A site made of exposed backbone, charged side chains and aromatic rings poses a mixed chemical problem, because a binder must cover the nonpolar surface while replacing the water it strips from polar groups. The TfoX C-terminal domain-containing protein presented such a site to an antibody Fv, which was mutated in rounds, each starting from the best design so far, the template. All structures and binding outcomes described here were computed predictions, and none was measured experimentally.

The target sequence was: MSTLSDLPNIGNVLAKLLVDAGVDTPEALRKMGSKEAFIRLKMRDDTCCLHKLYALQGAVEGIRYTYLSKEMNQELKDFFNAL

The starting Fv, numbered sequentially along each chain rather than by an antibody scheme, was: VH: EVQLVESGGGLVQPGGSLRLSCAASGFTFSDYDMNWVRQAPGKGLEWVGEILTKKISYTTHYAESVKGRFTISRDDSKNSLYLQMNSLKTEDTAVYYCARDEEEDDGPIKYNIGMDPWGQGTTVTVSS VL: DIVMTQTPLSLSVTPGQPASISCKSSQSLLAQIGKNVLNWVLQKPGQSPQRLIYEASKRSSGVPDRFSGSGSGTDFTLKISRVEAEDVGVYYCMQILVFSTFGQGTKLEIK

Predicted structure:
């Protein structure tokens, strides 16, 4: 069974934070999406930064975060700034 | 000790095919993205392509110069990386290196920090 | 493709003197998480390439502190404060933002 730390971009600390927030498998993260997972993290720690959101979206798409499209990067930034 | 050893190079005629292998040891091969890089005689380094891990469906990407002719694959049970080269051209003459994409975890985020280590290379000569 | 351009392509240095190599990219290498995804790689004569610098300025393990990297965005520099005979070889800058591409290489020689 894959763990969250096996996904691209997700370090050991972020994997633990996701589990604590109720997102405990790659399948759960993919189904939930990066934005909802990020909200759960931010509810537990208001200092969560935009970098985690990029990492989560890359993990959902199964790619390195540097491969995210320009459009997706802007979408995530706009989402973060509206919180 | 982390090691990468390429093999399978040789002399082949234009239009021919050749399969290179890269044997990995000293690390958990299945956890790392892998690359092929080549160097023509007297020239600089040229990226050939990459293959990602099983958890990302072994996704591959290729340089435009080899797309459609070369195929990268891996067998995680054998700790081995492969390069199948078809429709070879004289400009494919080069030393071929395999290289591991190293990662760093800065706590929350894991990211690639470049190729380390590199193998010793295997020579492919495409000539009539 | 992101094009990497190095200058100079060849450099001849008296032992003990400094050396500097410039690398420019066709696109910014500053990733979304604020890291410059630029490597410097050295290929010594007859050897496989080895990574010297990652993230524009961080030395790989075992690399002497006379090697330093700097720069951000599109302009990067590798400096060797005092060149030694063992530093001869070809230096490449390399981006890993989108796939990988190398500069043309800079051949460093001792004169």
């Amino acid at each position: 069974m894959s763990t969250l730390s096996d996904l691209p971009n997700i370090g050991n600390v972020l994997a633990k934070l996701l589990v604590d927030a109720g997102v405990d498998t790659p399948e759960a993260l993919r189904k939930m999406g990066s934005k909802e997972a990020f909200i759960r993290l931010k509810m537990r720690d208001d200092t969560c930064c935009l970098h985690k959101l990029y990492a989560l979206q890359g993990a959902v798409e199964g790619i390195r975060y540097t491969y995210l499209s320009k459009e997706m990067n802007q979408e995530l930034k706009d989402f973060f700034n509206a919180l | 000790e982390v090691q990468l050893v390429e093999s399978g190079g040789g002399l082949v005629q234009p239009g021919g095919s050749l399969r290179l292998s890269c044997a990995a040891s000293g690390f958990t091969f299945s956890d790392y993205d892998m690359n092929w890089v080549r160097q023509a005689p007297g020239k600089g380094l040229e990226w050939v392509g990459e293959i990602l891990t099983k958890k990302i469906s072994y996704t591959t990407h290729y340089a435009e110069s080899v797309k459609g002719r070369f195929t990268i694959s891996r067998d995680d049970s054998k700790n081995s990386l492969y390069l199948q080269m078809n429709s070879l051209k004289t400009e494919d003459t080069a030393v071929y290196y395999c290289a591991r994409d190293e990662e760093e975890d800065d706590g929350p985020i894991k990211y690639n920090i470049g190729m380390d280590p590199w193998g010793q290379g295997t020579t492919v000569t495409v000539s009539s | 493709d992101i094009v990497m351009t190095q200058t100079p392509l060849s450099l001849s240095v008296t032992p003990g003197q400094p050396a500097s190599i410039s690398c420019k990219s066709s696109q910014s290498l500053l990733a979304q998480i604020g890291k410059n995804v630029l490597n410097w790689v050295l290929q010594k004569p007859g050897q496989s390439p080895q990574r010297l610098i990652y993230e524009a300025s961080k030395r790989s393990s075992g690399v002497p502190d006379r090697f330093s990297g700097s720069g951000s965005g599109t302009d990067f520099t590798l400096k060797i404060s005092r060149v030694e005979a063992e530093d001869v070889g070809v230096y490449y800058c390399m981006q890993i933002l989108v796939f990988s591409t190398f500069g043309q290489g800079t051949k460093l020689e001792i004169k």

In the starting model, the heavy-chain loop CDR-H3 ran along target Asn9 to Val13 and reached the helix bearing His51 and Lys52. Heavy-chain Asp33, Glu50 and Asp101 surrounded target Arg64, while the light chain met target Tyr54, Tyr65 and Tyr67.

The first round introduced heavy-chain Lys55Asn + Gly107Val. Lys55, in CDR-H2, had formed a salt bridge with target Asp6, and Gly107, in CDR-H3, a backbone hydrogen bond with target Val13. The variant showed poorer predicted binding and was discarded. Asn55 hydrogen-bonded to target Ser2, Asp6 and Arg30, while Val107 only grazed target Gly11 and Val13, and heavy-chain Asp105 lost its hold nearby. Valine may have crowded the two backbones apart, although the lost salt bridge could also have contributed.

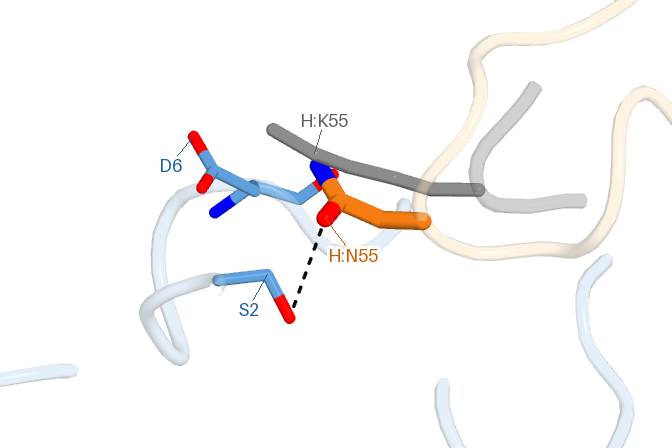
Heavy-chain Lys55Asn is shown near target Ser2 and Asp6, with the old side chain gray, the new one orange and target residues blue. The close-ups each come from a single predicted structure, whose polar contacts are dashed; the text counts only contacts that most of the models share.

The second round combined heavy-chain Pro108Asp + light-chain Ile96Leu. Pro108 had bonded backbone to backbone with target Gly11 and rested against Lys52, whereas Ile96, in CDR-L3, scarcely reached target Thr66. The pair was predicted to outperform the template and replaced it. Asp108 kept the proline's contacts and added a salt bridge to target Lys52, and heavy-chain Gly107 gained a backbone bond to target Leu14. Leu96 made no lasting contact. Charge pairing was a plausible explanation, though neither mutation was tested alone.

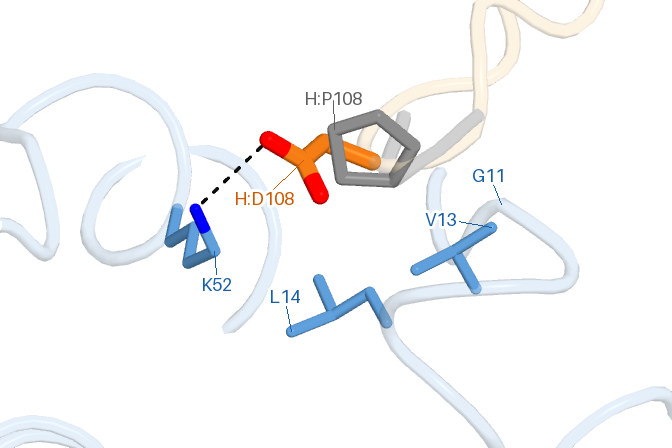
Heavy-chain Pro108Asp is shown with target Gly11, Val13, Leu14 and Lys52.

Light-chain Gln32Trp altered a CDR-L1 residue that lay against target Tyr54, Tyr65 and Asn73, hydrogen-bonding to Asn73 and the Tyr65 backbone. Modelled binding after this mutation was weaker, so the template stood. Tryptophan touched the same residues and gained a backbone bond to target His51, but the glutamine's hydrogen bonds disappeared, and heavy-chain Tyr111 left target Tyr65. Aromatic bulk apparently could not substitute for an amide able both to donate and to accept hydrogen bonds.

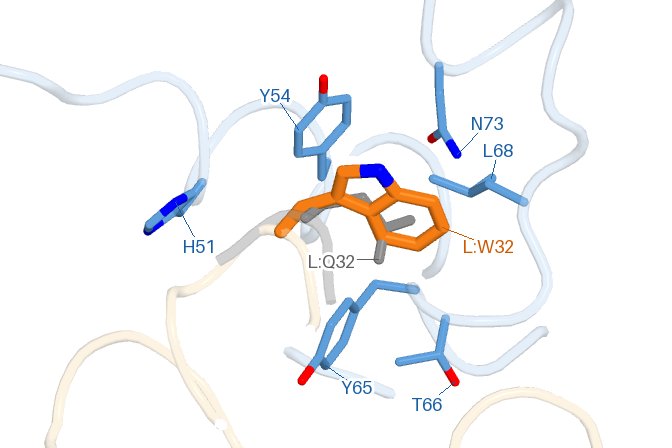
Light-chain Gln32Trp is shown among target His51, Tyr54, Tyr65 and Asn73.

Heavy-chain Asp108Lys reversed the charge of the residue that engaged target Lys52 and the Gly11 backbone. For this binder, the predicted association was disfavored relative to the template, and aspartate stayed. Lys108 touched only target Cys49, and neighbouring heavy-chain Gly107 lost its backbone bonds to target Asn12, Val13 and Leu14. Facing one lysine with another probably turned attraction into repulsion.

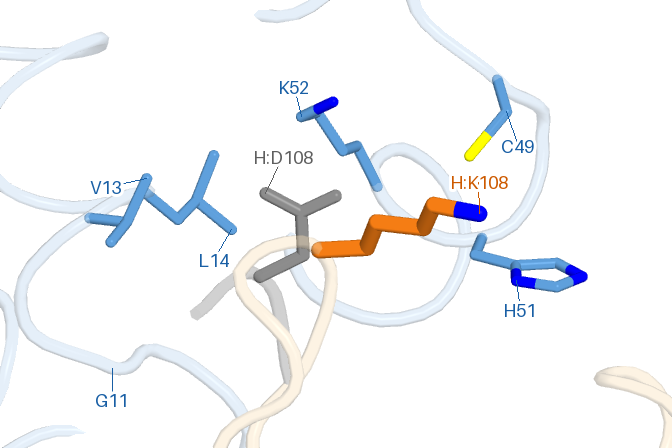
Heavy-chain Asp108Lys is shown with target Gly11, Val13, Leu14, Cys49 and Lys52.

The fifth round tested heavy-chain Asn112Thr, at a CDR-H3 position that by then only brushed target Arg64. With this mutation, the modelled complex seemed just as tightly bound, and the template was kept. Threonine settled against the arginine, and heavy-chain Asp105 gained a hydrogen bond to target Asn12, but these additions appeared to carry little weight.

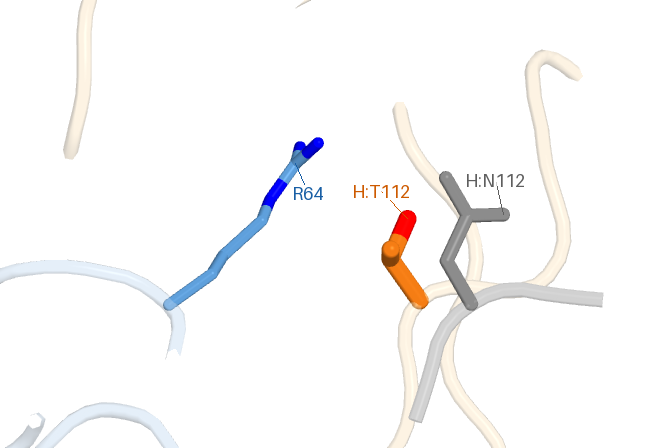
Heavy-chain Asn112Thr is shown beside target Arg64.

Next came heavy-chain Lys54Tyr + light-chain Phe99Pro. Lys54, in CDR-H2, had no consistent partner, while Phe99, in CDR-L3, leaned on target Tyr67. Predicted affinity improved, and both mutations entered the template. Neither new residue held a steady contact. Light-chain Val98 took over at target Tyr67, while heavy-chain Ile109 left target Tyr65 and light-chain Leu97 lost its bond to target Thr66. Proline may have reshaped the loop, but the contacts did not explain the gain or assign it to either mutation.

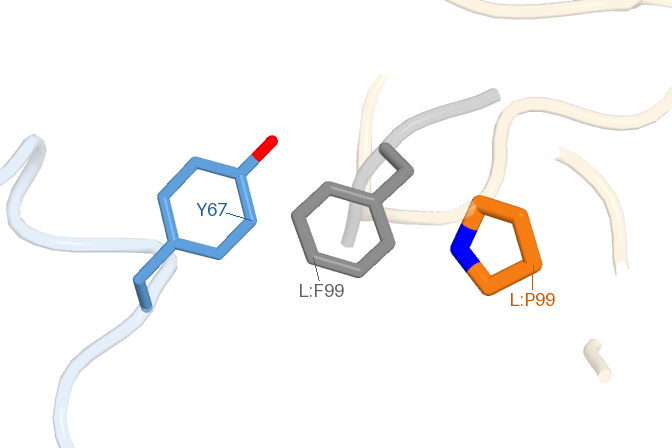
Light-chain Phe99Pro is shown beside target Tyr67.

Light-chain Val98Gly then removed the side chain that now met target Tyr67. The variant showed essentially unchanged predicted binding and was not adopted. Glycine hardly reached the ring. Elsewhere, heavy-chain Tyr54 engaged target Asp6 as heavy-chain Lys55 lost its salt bridge there. Either the valine contributed little, or such rearrangements offset its removal.

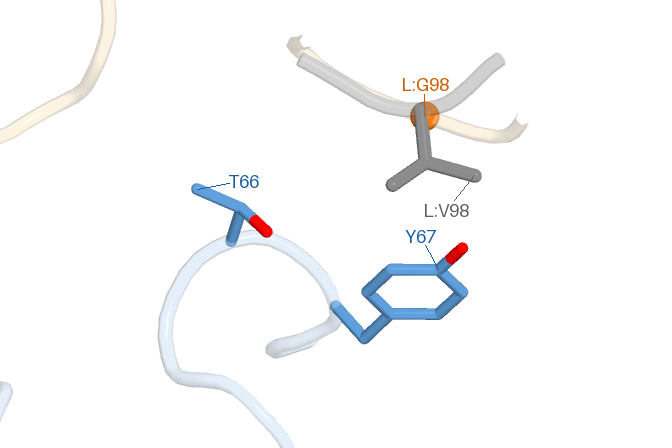
Light-chain Val98Gly is shown with target Thr66 and Tyr67.

The eighth round paired heavy-chain Asp105Gln + light-chain Leu97Pro. Asp105, in CDR-H3, had touched target Gly11 and hydrogen-bonded to the Asn12 backbone, while Leu97 skimmed target Thr66. This pair was predicted to underperform the template by a wide margin and was dropped. Neither replacement maintained contact, heavy-chain Gly107 lost its bond to target Asn12, and heavy-chain Glu50 and Asp101 lost their salt bridges to target Arg64. The spread of these losses suggested altered loop geometry, which either mutation could have caused.

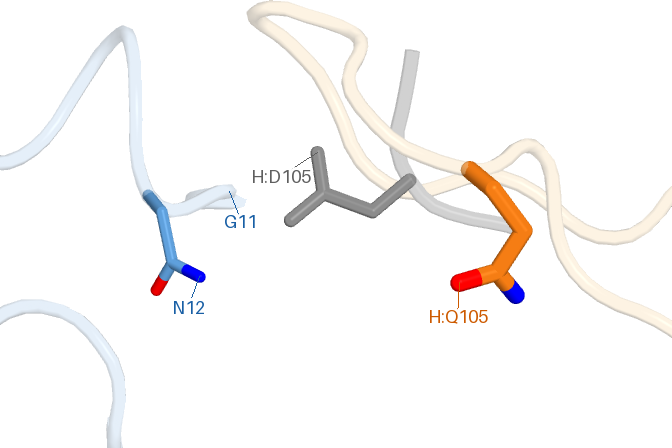
Heavy-chain Asp105Gln is shown with target Gly11 and Asn12.

Heavy-chain Gly107Glu changed the residue whose backbone bonded to those of target Asn12, Val13 and Leu14. Computed binding was far weaker, and glycine was retained. Glutamate lost these bonds and merely grazed target Val13, while heavy-chain Asp101 lost its salt bridge to target Arg64. Backbone amides at the start of a helix lack partners within it, and glycine probably allowed the close approach needed to satisfy them. Valine had likewise lost backbone bonding at this position.

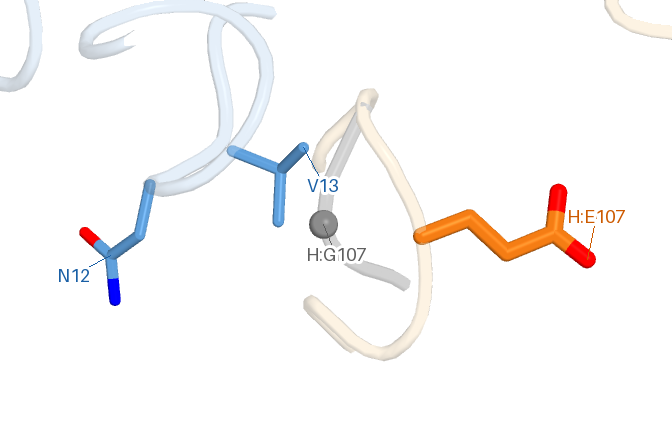
Heavy-chain Gly107Glu is shown with target Asn12 and Val13.

The tenth round introduced heavy-chain Ile109Arg + Lys110Thr in CDR-H3. Ile109 had nestled against target His51 and Ala55, while Lys110 lay along target Asn9 and Ile10 and bonded to the backbone at Ser5, Leu7 and Asn9. The predicted association was less favorable than that of the template, which remained in place. Arg109 hydrogen-bonded to target His51 and Tyr65 but left Ala55, and Thr110 held only target Asn9. Salt bridges to target Asp6 and Arg64 were also lost. Threonine was probably too short to replace lysine, and arginine may have suited the small nonpolar patch poorly, but their effects were not separated.

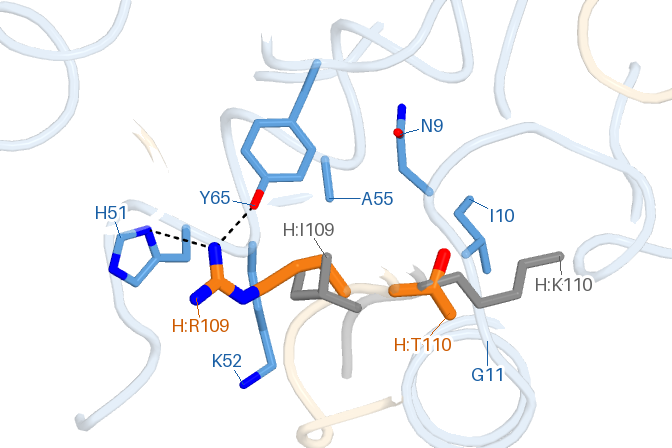
Heavy-chain Ile109Arg + Lys110Thr is shown with target Asn9, Ile10, His51, Ala55 and Tyr65.

Heavy-chain Glu50Tyr + light-chain Gln32Thr followed. Glu50, in CDR-H2, had paired with target Arg64 and hydrogen-bonded to Tyr67, while Gln32 touched target Tyr54 and bonded to Tyr65 and Asn73. Predicted affinity declined sharply, and the pair was rejected. Tyr50 lay against both of the glutamate's partners and preserved the hydrogen bond, but could form no salt bridge. Thr32, like tryptophan before it, gained a backbone bond to target His51 and forfeited the glutamine's bonds. Either polar loss, or both, could have accounted for the decline.

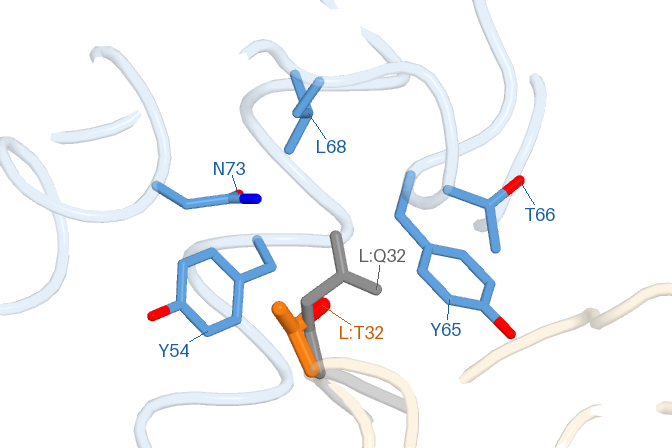
Light-chain Gln32Thr is shown among target Tyr54, Tyr65 and Asn73.

Heavy-chain Ile56Ala shortened a CDR-H2 side chain that rested on target Pro8. Its predicted binding roughly matched that of the template, which was kept. Alanine made only glancing contact with target Gly62 and Ile63. Heavy-chain Lys55 and Asp101 lost their salt bridges, but heavy-chain Tyr54 and Leu52 met target Asp6 and Arg64, respectively, perhaps compensating.

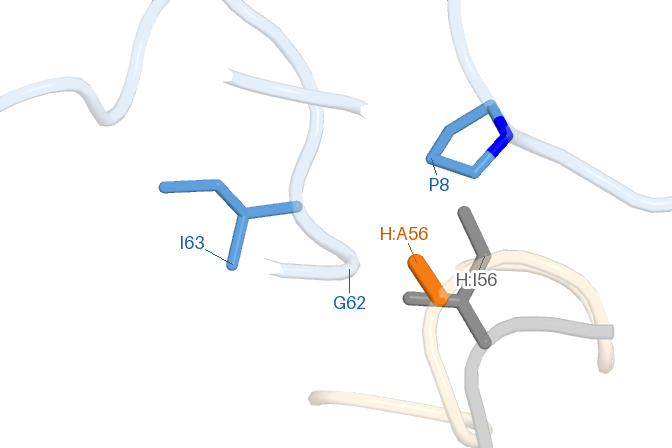
Heavy-chain Ile56Ala is shown with target Pro8, Gly62 and Ile63.

Heavy-chain Asp33Leu replaced a CDR-H1 carboxylate that formed a salt bridge with target Arg64. The variant showed poorer modelled binding and was set aside. Leucine still touched the arginine, which also gained a hydrogen bond from heavy-chain Asn112. Because contact survived while the salt bridge did not, charge was probably what the aspartate had contributed.

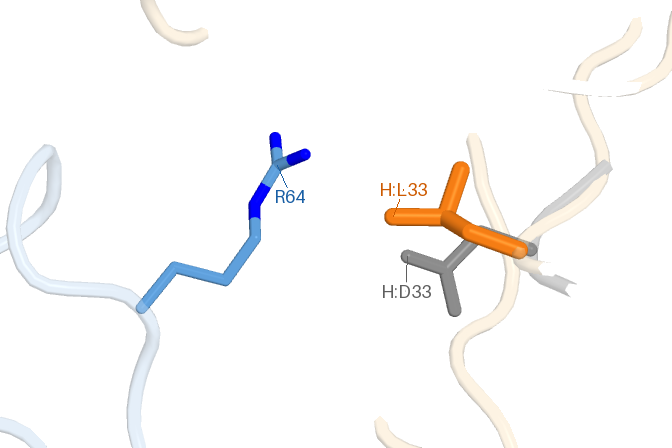
Heavy-chain Asp33Leu is shown beside target Arg64.

The fourteenth round tested light-chain Ala31Asp, at a CDR-L1 position in marginal contact with target Tyr65. Predicted binding after this mutation was stronger, and the variant became the template. Aspartate lay against the tyrosine and hydrogen-bonded to it, and heavy-chain Ile109 regained contact with the same residue. Fuller engagement of target Tyr65 probably outweighed the loss of a backbone bond from light-chain Ile33 to target His51.

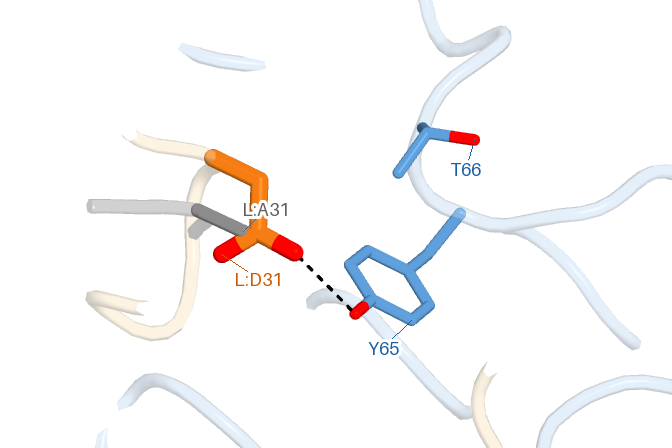
Light-chain Ala31Asp is shown with target Tyr65 and Thr66.

Heavy-chain Ile56Pro returned to the residue resting on target Pro8. The predicted association was on par with that of the template, so isoleucine stayed. Proline had no persistent contact, and heavy-chain Lys55 left target Asp6, but heavy-chain Tyr54 came against target Leu7 and Pro8. As with alanine, the isoleucine's contact seemed dispensable, possibly because its neighbours could adjust.

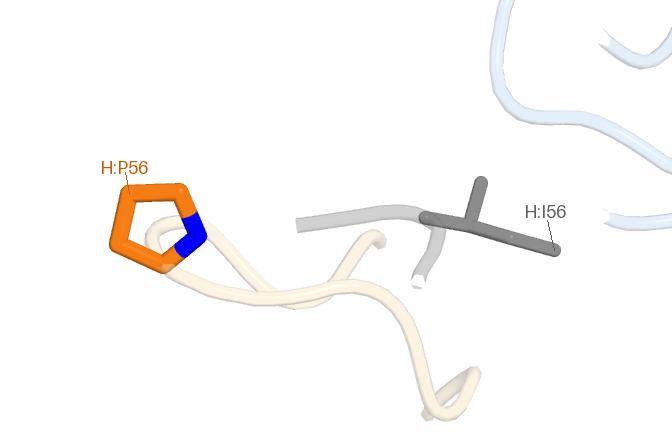
Heavy-chain Ile56Pro is shown with the old binder superimposed on the new pose and no target residue near enough to draw.

The sixteenth round combined heavy-chain Ile56Asn + Asp108Lys. Ile56 had touched target Pro8, and Asp108 had engaged target Gly11 and Lys52. With these mutations, the modelled complex seemed more loosely bound, and neither was kept. Asn56 only brushed target Pro8, Gly62 and Ile63. Lys108 retained the backbone bond to target Gly11 this time, but again lost Lys52. Since position 56 had tolerated other residues and Asp108Lys alone had been unfavorable, the charge reversal was the likelier cause.

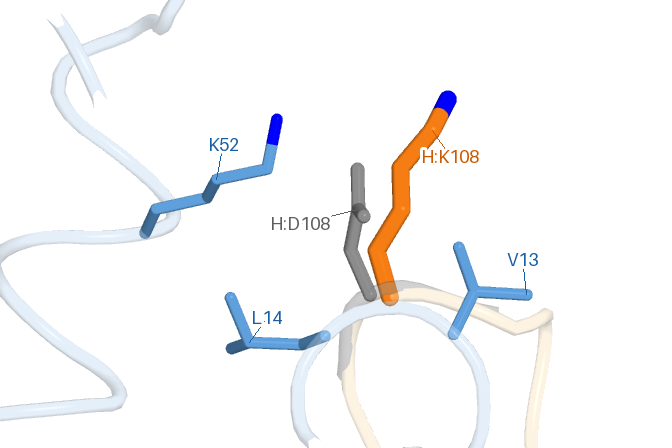
Heavy-chain Asp108Lys is shown with target Val13, Leu14 and Lys52.

The best design overall carried heavy-chain Lys54Tyr + Pro108Asp and light-chain Ala31Asp + Ile96Leu + Phe99Pro. It was predicted to bind far better than the starting Fv, through a confidently modelled interface.

Its sequence was: VH: EVQLVESGGGLVQPGGSLRLSCAASGFTFSDYDMNWVRQAPGKGLEWVGEILTYKISYTTHYAESVKGRFTISRDDSKNSLYLQMNSLKTEDTAVYYCARDEEEDDGDIKYNIGMDPWGQGTTVTVSS VL: DIVMTQTPLSLSVTPGQPASISCKSSQSLLDQIGKNVLNWVLQKPGQSPQRLIYEASKRSSGVPDRFSGSGSGTDFTLKISRVEAEDVGVYYCMQLLVPSTFGQGTKLEIK

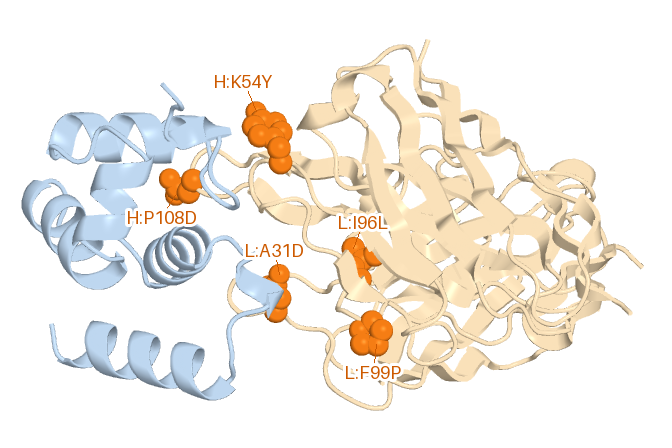
The whole final complex is shown with the target pale blue, the binder pale orange and the side chains that differ from the start as orange spheres.

Taken together, the predictions favored acidic side chains opposite the target's basic ones, with heavy-chain Asp33, Glu50 and Asp101 around target Arg64 and heavy-chain Asp108 beside target Lys52. They also favored glycine at heavy-chain 107, where the backbone met the helix beginning at target Asn12. Retaining heavy-chain Asp105, the nonpolar Ile109 and the long, basic Lys110 appeared preferable, although these were changed only in paired mutations. Around target Tyr65, the preference was for hydrogen-bonding side chains of suitable reach, namely light-chain Asp31 and Gln32. Heavy-chain Tyr54 and light-chain Pro99 helped as a pair for unclear reasons, whereas heavy-chain 56 and 112 and light-chain 98 tolerated the replacements tried. The predictions argued against any side chain tried at heavy-chain 107, a positive charge at heavy-chain 108, neutral replacements for the acids around target Arg64, and exchanging the light-chain Gln32 amide for a group that lacked its hydrogen bonds.